Researcher: The target is a bacterial histidine phosphatase family protein: MNPNEEEINIYLIRHGEAGKSWDEDPDPGLSDRGKSQSKLLVTKFKEELANKSFNVLSSPLLRAQQTAEPLQRELGFNIEINNIFAEIPSPGIPLAERKEWLKKIFVTKLADLEAPQMAWRDKIIESINDLNKHTLIFSHFMVINCVVGWLKQEEIVVNFYPDNCSVTKLSKTGNELKLNKLGDELTTVVQ

The starting minibinder has 63 residues: QESFEEMVKKFKNKSFNELLVLLLFLSEGEIKEILSYFNKNGILSEEQVEALKKFVKDFSKII

Predicted complex (target, then binder):
């Protein structure tokens, strides 16, 4: 076997603040605050990505794509849309019931996750494991939880509370993927 | 329906993150009562109370 010894970095980015709740608009764009948050990613990534070849993936949802826009204008990359990075699917759940369903997901053990969400989680993990180049992924709260929970071997579905525009960094060398640095959490109180 | 005393006992000694999730299942009145109690008794700071209220209020935007 001729392993690739080059370390690649994978960045999981939660979208900026949405302008509306999802029950008001099924695909809301960013709020003004979300747009401001997204501009701060330019400062974070400009030096980090300097002189590197990288890919950019995004959820198809507008808030994720808009979060990528300030950095895209600065660095000039193409964005590949990948549906697997859309937020947690809720097949068979009426829109009016989705909030209560999500509350239950927040107290769900991984072993009790239902088949549609488990299959979705497995596809996310498979996609991350197949990356072979430095990659930015603009995505969502629950997608990031799938990856972080898997790497930390967590027993609960929601184990990490990434803030808007939080950046979680993974490192991959050959076939070994590991959590390098967790992004900022929305649950962090000024201490 | 739980009494206030039972609710306090259930929530006492929970981590901040555990409180976030538990509050999602309470009514607005119950949240106000439990957070006021925990603030008055020095269990939660005013900043922690406001963060918990914000999380619950903004839960529809978390995904």
């Amino acid at each position: 076997m001729n392993p690739n010894e080059e370390e690649i970095n994978i960045y999981l980015i939660r979208h900026g603040e949405a302008g509306k709740s999802w029950d008001e608009d099924p695909d809301p764009g960013l709020s003004d605050r979300g747009k401001s948050q997204s501009k701060l990613l330019v400062t974070k990534f400009k030096e980090e990505l300097a002189n590197k070849s990288f890919n950019v993936l995004s959820s198809p949802l507008l808030r994720a794509q808009q979060t990528a826009e300030p950095l895209q204008r600065e660095l000039g990359f193409n964005i590949e849309i990948n549906n697997i990075f859309a937020e947690i699917p809720s097949p068979g759940i009426p829109l009016a019931e989705r909030k209560e369903w999500l509350k239950k997901i927040f107290v769900t053990k991984l072993a009790d996750l239902e088949a549609p969400q488990m299959a979705w989680r497995d596809k996310i993990i498979e996609s991350i494991n197949d990356l072979n180049k430095h990659t930015l992924i603009f995505s969502h709260f629950m997608v990031i939880n799938c990856v972080v929970g898997w790497l930390k071997q967590e027993e609960i579905v929601v184990n990490f509370y990434p803030d808007n525009c939080s950046v979680t960094k993974l490192s991959k060398t050959g076939n070994e993927l590991k959590l390098n640095k967790l992004g900022d959490e929305l649950t962090t109180v000024v201490q | 329906q739980e009494s206030f005393e039972e609710m306090v006992k259930k929530f006492k000694n929970k981590s901040f993150n555990e409180l976030l999730v538990l509050l999602l299942f309470l009514s607005e009145g119950e949240i106000k009562e439990i957070l006021s109690y925990f603030n008055k008794n020095g269990i939660l700071s005013e900043e922690q109370v406001e963060a918990l209220k914000k999380f619950v209020k903004d839960f529809s935007k978390i995904i």

Where does it sit?

Modeller: Its second helix lies against target Lys103, Phe106, Val107, Tyr161 and Thr187. Its fourth helix and tail run from target Val189 to Trp22, Arg63 and Glu87. Structures and binding changes alike come from computed predictions of each variant's interface, not from measurements.

Researcher: Binder Leu20 touches target Tyr161 and Thr187, while binder Phe59, Lys61 and Ile62 meet target Leu102, Lys20 and Phe141, respectively. Any binding penalty from combining L20I, F59N, K61R and I62M?

Modeller: Yes, a large predicted penalty. The binder can no longer be placed reliably, so there are no new contacts to interpret and no single replacement to blame.

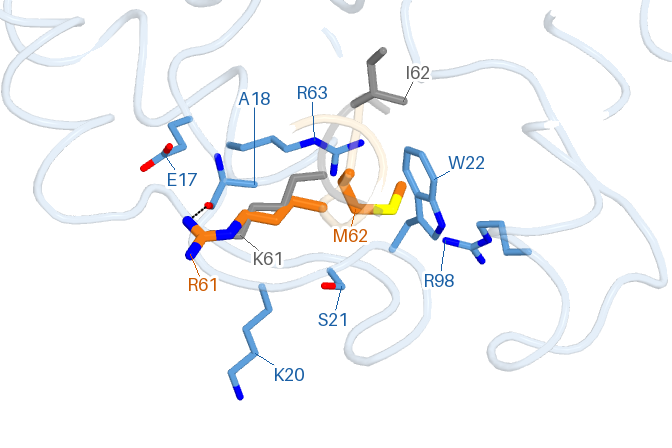
K61R and I62M, with old side chains gray, new ones orange, and target residues, including Lys20, Trp22 and Arg63, blue. These views use one predicted model apiece and draw its polar contacts as dashes; the text follows the consensus of the predictions, so the two can differ.

Researcher: Binder Phe25 rests against target Lys103 and Val107. Would F25I tighten or loosen the grip?

Modeller: Loosen it, the prediction says. Ile25 only grazes target Lys103, and binder Leu24 loses its backbone hydrogen bond to that lysine. Isoleucine probably lacks the ring's reach.

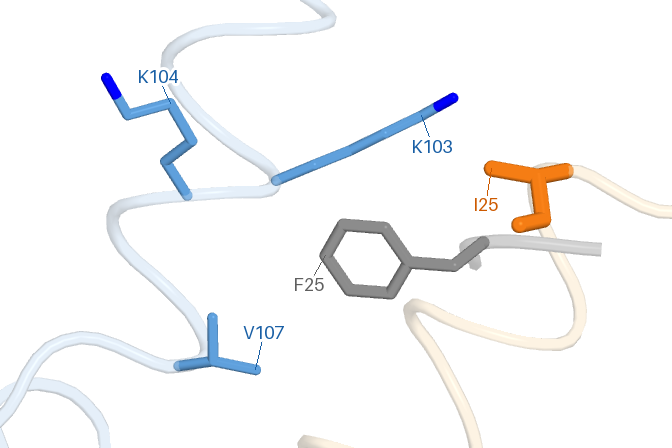
F25I beside target Lys103, Lys104 and Val107.

Researcher: Binder Val21 touches target Phe106. Is the V21P variant predicted to be the better binder?

Modeller: Yes, predicted better, making it the best design so far. Pro21 meets both target Phe106 and Val107. Proline often disrupts helices, but here its compact ring seems to fit the hydrophobic patch.

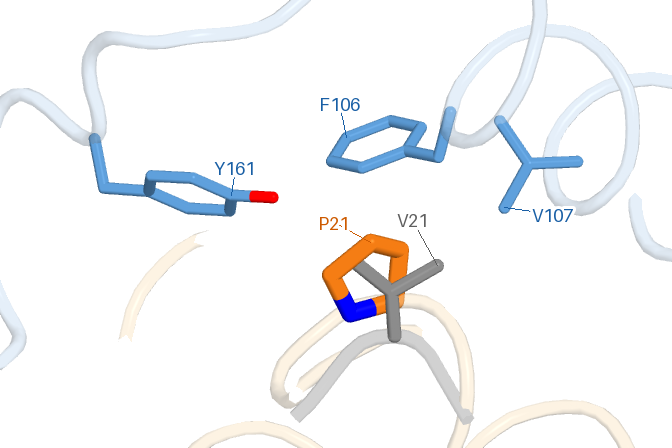
V21P beside target Phe106, Val107 and Tyr161.

Researcher: Binder Ala51 touches target Thr187, binder Lys61 meets target Lys20, and binder Ile62 and Ile63 both contact target Trp22. Is binding better with A51Y, K61M, I62G and I63W together?

Modeller: No, it is predicted far worse. Binder Trp63 reaches target Phe106 and Phe141, but binder Gly62 has no side chain to pack there, and binder Ser60 loses its backbone hydrogen bond to target Trp22. The rearranged tail may be responsible, though no replacement is isolated.

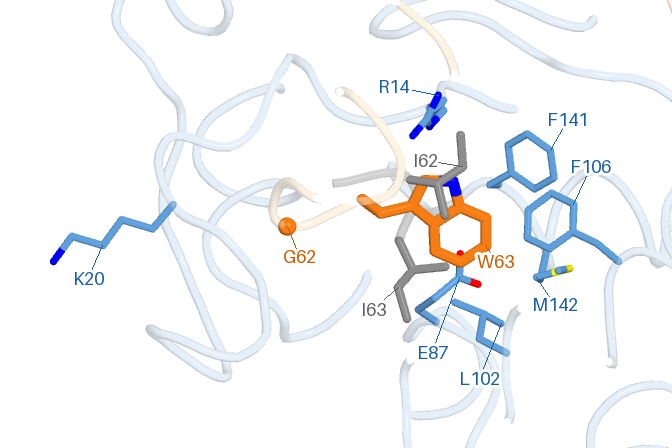
I63W and I62G among target Leu102, Phe106 and Phe141.

Researcher: Binder Ser60 bonds to target Trp22, backbone to backbone. Any penalty from S60M?

Modeller: None predicted, and no bonus either. Met60 keeps that bond and adds packing against target Trp22, Asp23, Arg98, Lys99 and Leu102. Binder Phe59 and Lys61 give up contacts, which may cancel the gain.

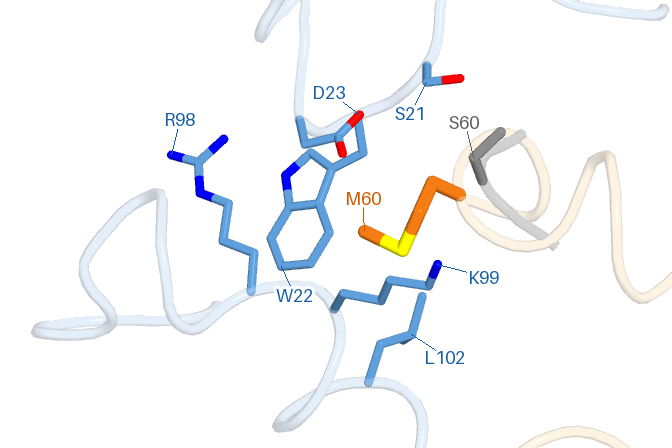
S60M near target Trp22, Asp23 and Lys99.

Researcher: Binder Ile63 nestles against target Trp22, Glu87 and Leu102. Would I63W alone tighten or loosen the grip?

Modeller: Loosen it greatly, as modelled. Trp63 keeps those partners and adds target Ile88 and Arg98, but binder Phe59 and Ile62 lose target Trp22, and binder Asp58 approaches the like-charged target Glu17. The bulky indole may displace its neighbours.

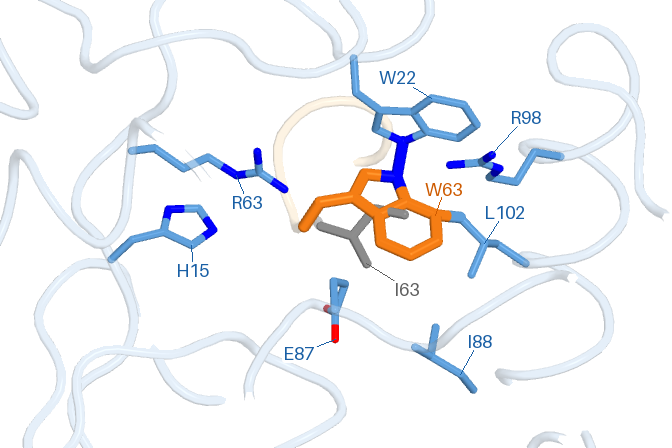
I63W among target Trp22, Glu87, Ile88 and Arg98.

Researcher: Back to binder Ser60 and its bond to target Trp22. Is the S60G variant predicted to bind better?

Modeller: No, predicted comparable. Gly60 keeps the backbone hydrogen bond, which suggests the serine side chain contributes little.

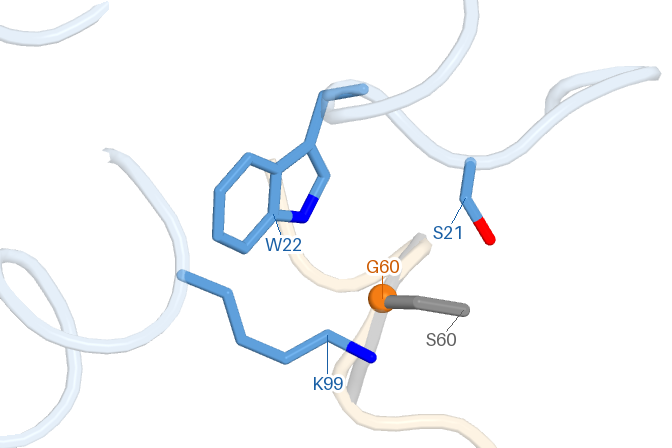
S60G near target Ser21, Trp22 and Lys99.

Researcher: Binder Asn17 leans on target Tyr161. Does the design bind better with N17H?

Modeller: No, computed binding is about the same. His17 adds a hydrogen bond to target Glu185, perhaps worth little in competition with water.

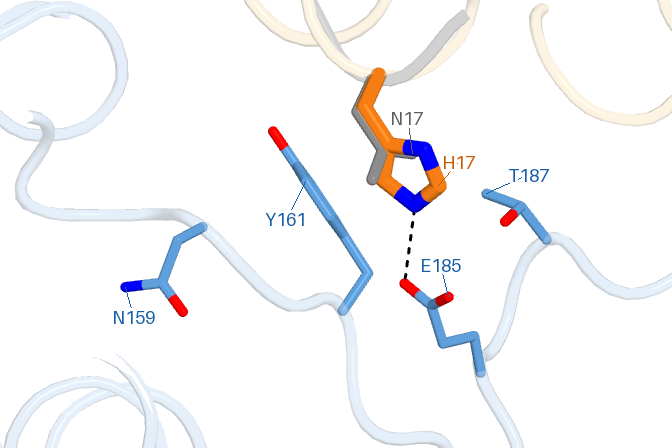
N17H beside target Tyr161 and Glu185.

Researcher: Binder Ala51 touches target Thr187. Any penalty from A51I?

Modeller: None; it's a predicted bonus, and Ile51 joins Pro21 in the best design so far. It spans target Thr187 and Val189, probably covering nonpolar surface that alanine leaves exposed.

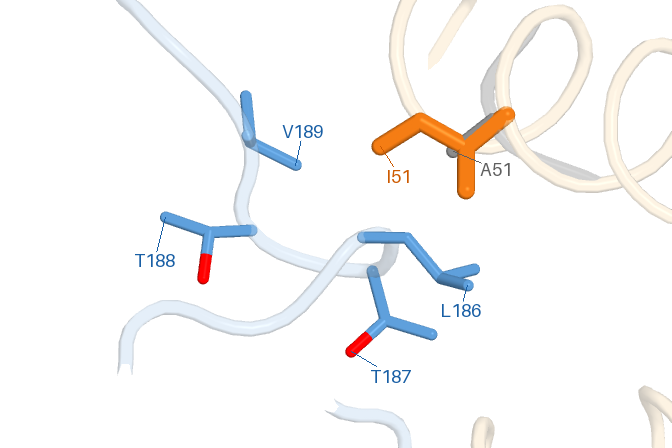
A51I beside target Thr187 and Val189.

Researcher: Would F25V, replacing the binder's ring against target Lys103 and Val107, tighten or loosen the grip?

Modeller: Loosen it sharply, by prediction. Val25 makes no lasting target contact, and binder Leu24 again loses its hydrogen bond. Valine, smaller than isoleucine, apparently falls further short.

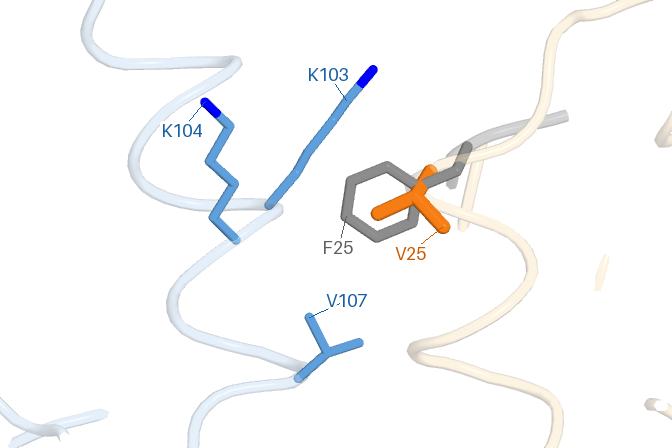
F25V beside target Lys103, Lys104 and Val107.

Researcher: Binder Ile63 still contacts target Trp22, Glu87 and Leu102. Is the I63V variant expected to be the better binder?

Modeller: No, predicted comparable. Val63 lets go of target Trp22 but keeps the other two and the backbone hydrogen bond to target Arg63, which seems sufficient.

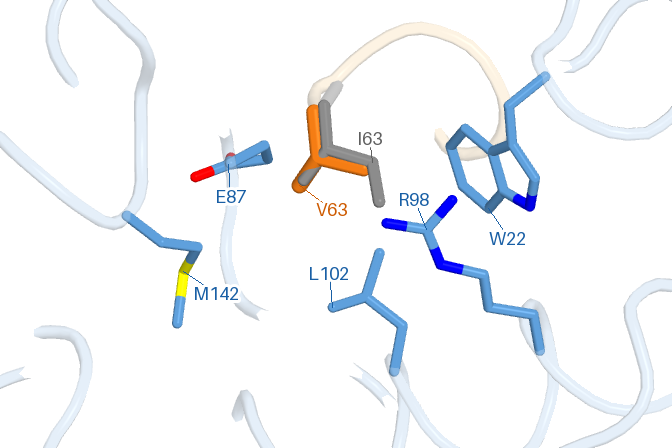
I63V among target Trp22, Glu87 and Leu102.

Researcher: With Ile51 in place, binder Ser60 still holds target Trp22 through its backbone. Does S60M improve binding now?

Modeller: No, the prediction is about the same. Met60 makes the same extra contacts as before, possibly offset by binder Lys61 losing its hydrogen bond to target Ala18.

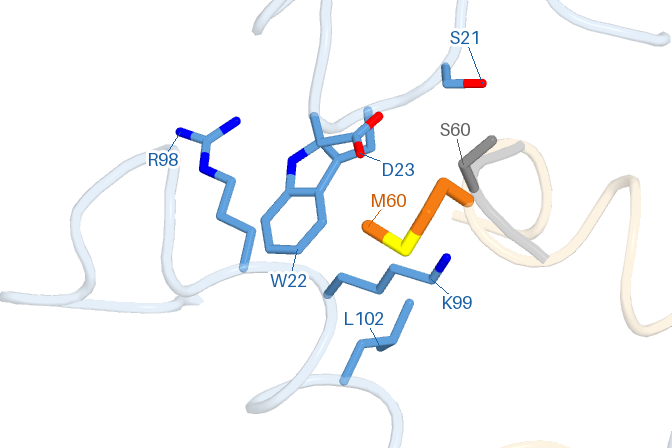
S60M near target Trp22, Arg98 and Leu102.

Researcher: Binder Met7 has no stable target contact. Binder Leu20 and Ile51 share target Thr187, and binder Pro21 covers target Phe106 and Val107. Any penalty from M7L, L20K, P21V and I51K together?

Modeller: Yes, a heavy predicted one. Binder Lys51 hydrogen-bonds to target Thr188, but neither new lysine packs against target Thr187, and binder Val21 misses target Val107. Lost nonpolar packing is a plausible cause, though the blame cannot be divided.

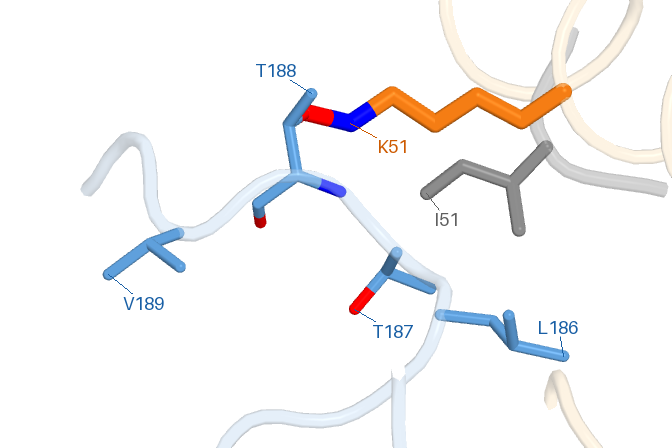
I51K beside target Thr187, Thr188 and Val189.

Researcher: Binder Ser60 remains bonded to target Trp22. Would S60G tighten or loosen the grip of the design carrying Ile51?

Modeller: Neither, likely, going by the prediction. The backbone-to-backbone bond survives again, presumably because it needs no side chain.

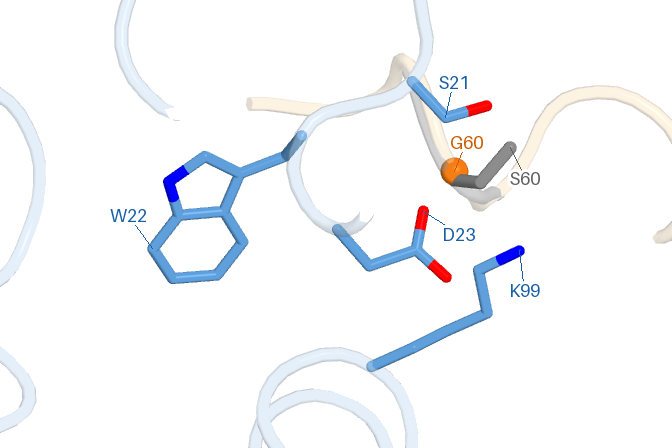
S60G near target Ser21, Trp22 and Asp23.

Researcher: Binder Asn17 only brushes target Glu185, while binder Phe25, Ile51 and Ile63 meet target Lys103, Thr187 and Trp22, respectively. Is the variant with N17R, F25Q, I51L and I63F predicted to bind better?

Modeller: No, predicted comparable. Arg17 forms a salt bridge with target Glu185, and Gln25 hydrogen-bonds to the backbone of target Lys103 while touching Val107. Leu51 shifts to target Gln191, and Phe63 reaches target Phe106 and Met142. Gains and losses may balance, so none is shown to be harmless alone.

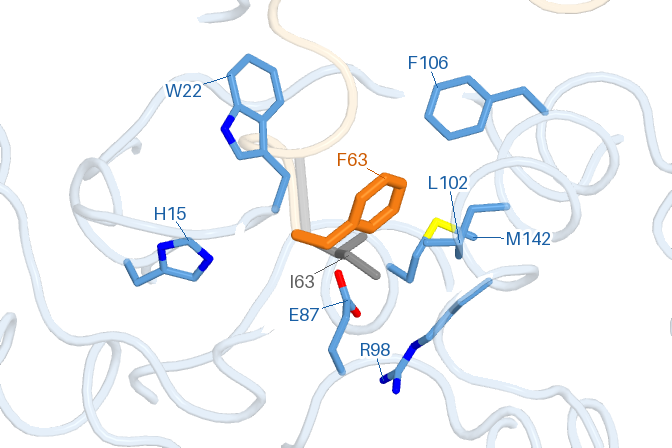
I63F among target Leu102, Phe106 and Met142.

Researcher: Binder Phe25 still spans target Lys103 and Val107. Does the design bind better with F25R?

Modeller: No, far worse in the prediction. Arg25 merely skims target Val107. Its positive charge probably sits poorly beside target Lys103 and Lys104.

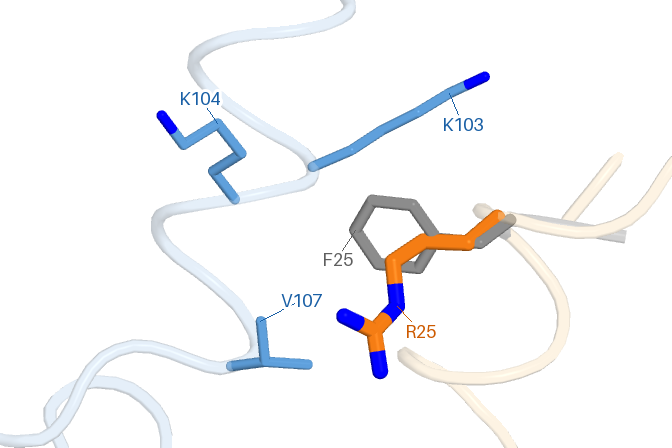
F25R beside target Lys103, Lys104 and Val107.

Researcher: Binder Asn17 grazes target Glu185, binder Leu20 contacts target Tyr161 and Thr187, and binder Ser60 and Ile63 meet target Trp22. Any penalty from N17K, L20M, S60M and I63V together?

Modeller: None; binding is predicted to improve, and all four enter the best design so far. Lys17 lies against target Tyr161 and forms a salt bridge with target Glu185. Met20 keeps leucine's partners, Met60 adds its broad packing, and Val63 gains a backbone hydrogen bond to target His15. S60M and I63V are each neutral alone, so the benefit may come from N17K, L20M or the combination.

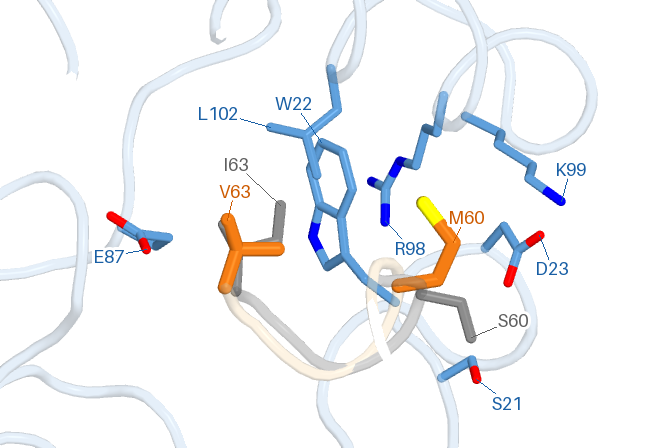
I63V and S60M among target Trp22, Glu87 and Leu102.

Researcher: Binder Phe59 sits against target Leu102, Lys103 and Phe106. Would F59A tighten or loosen the grip?

Modeller: Loosen it, as computed. Ala59 scarcely reaches target Leu102, and removing the ring probably leaves a hydrophobic gap.

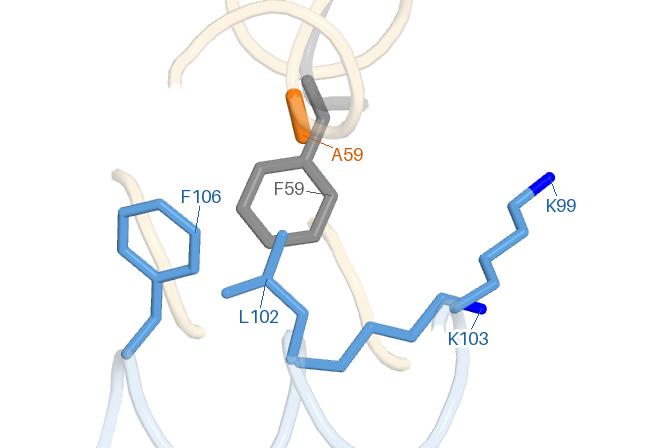
F59A beside target Leu102, Lys103 and Phe106.

Researcher: Which design is best overall?

Modeller: The one carrying N17K, L20M, V21P, A51I, S60M and I63V. Its interface is modelled with confidence, and its predicted binding is far better than the starting design's: QESFEEMVKKFKNKSFKELMPLLLFLSEGEIKEILSYFNKNGILSEEQVEILKKFVKDFMKIV

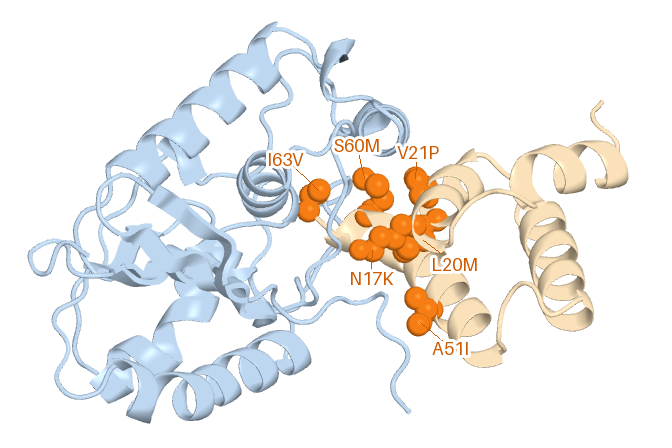
The whole final complex, with the target pale blue, the binder pale orange, and side chains that differ from the start as orange spheres.

Researcher: What does this target want from a binder?

Modeller: The predictions favor hydrophobic cover over target Leu102, Lys103, Phe106 and Val107, supplied by binder Pro21 and the aromatic rings of Phe25 and Phe59. They also favor isoleucine at binder position 51, against target Thr187 and Val189. A positive side chain at binder position 17, facing target Glu185, and a nonpolar one at binder position 20 look suitable, though that evidence comes from combined replacements.

The binder's tail holds target Arg14, Trp22 and Arg63 through backbone hydrogen bonds, with binder Ile62 packed against target Phe106 and Phe141. Binder position 60 accepts serine, glycine or methionine, and 63 accepts isoleucine or valine.

In the binder, the predictions argue against isoleucine, valine or arginine at 25, alanine at 59 and tryptophan at 63. Extra contacts from one side chain appear to be worth little when its neighbours lose theirs.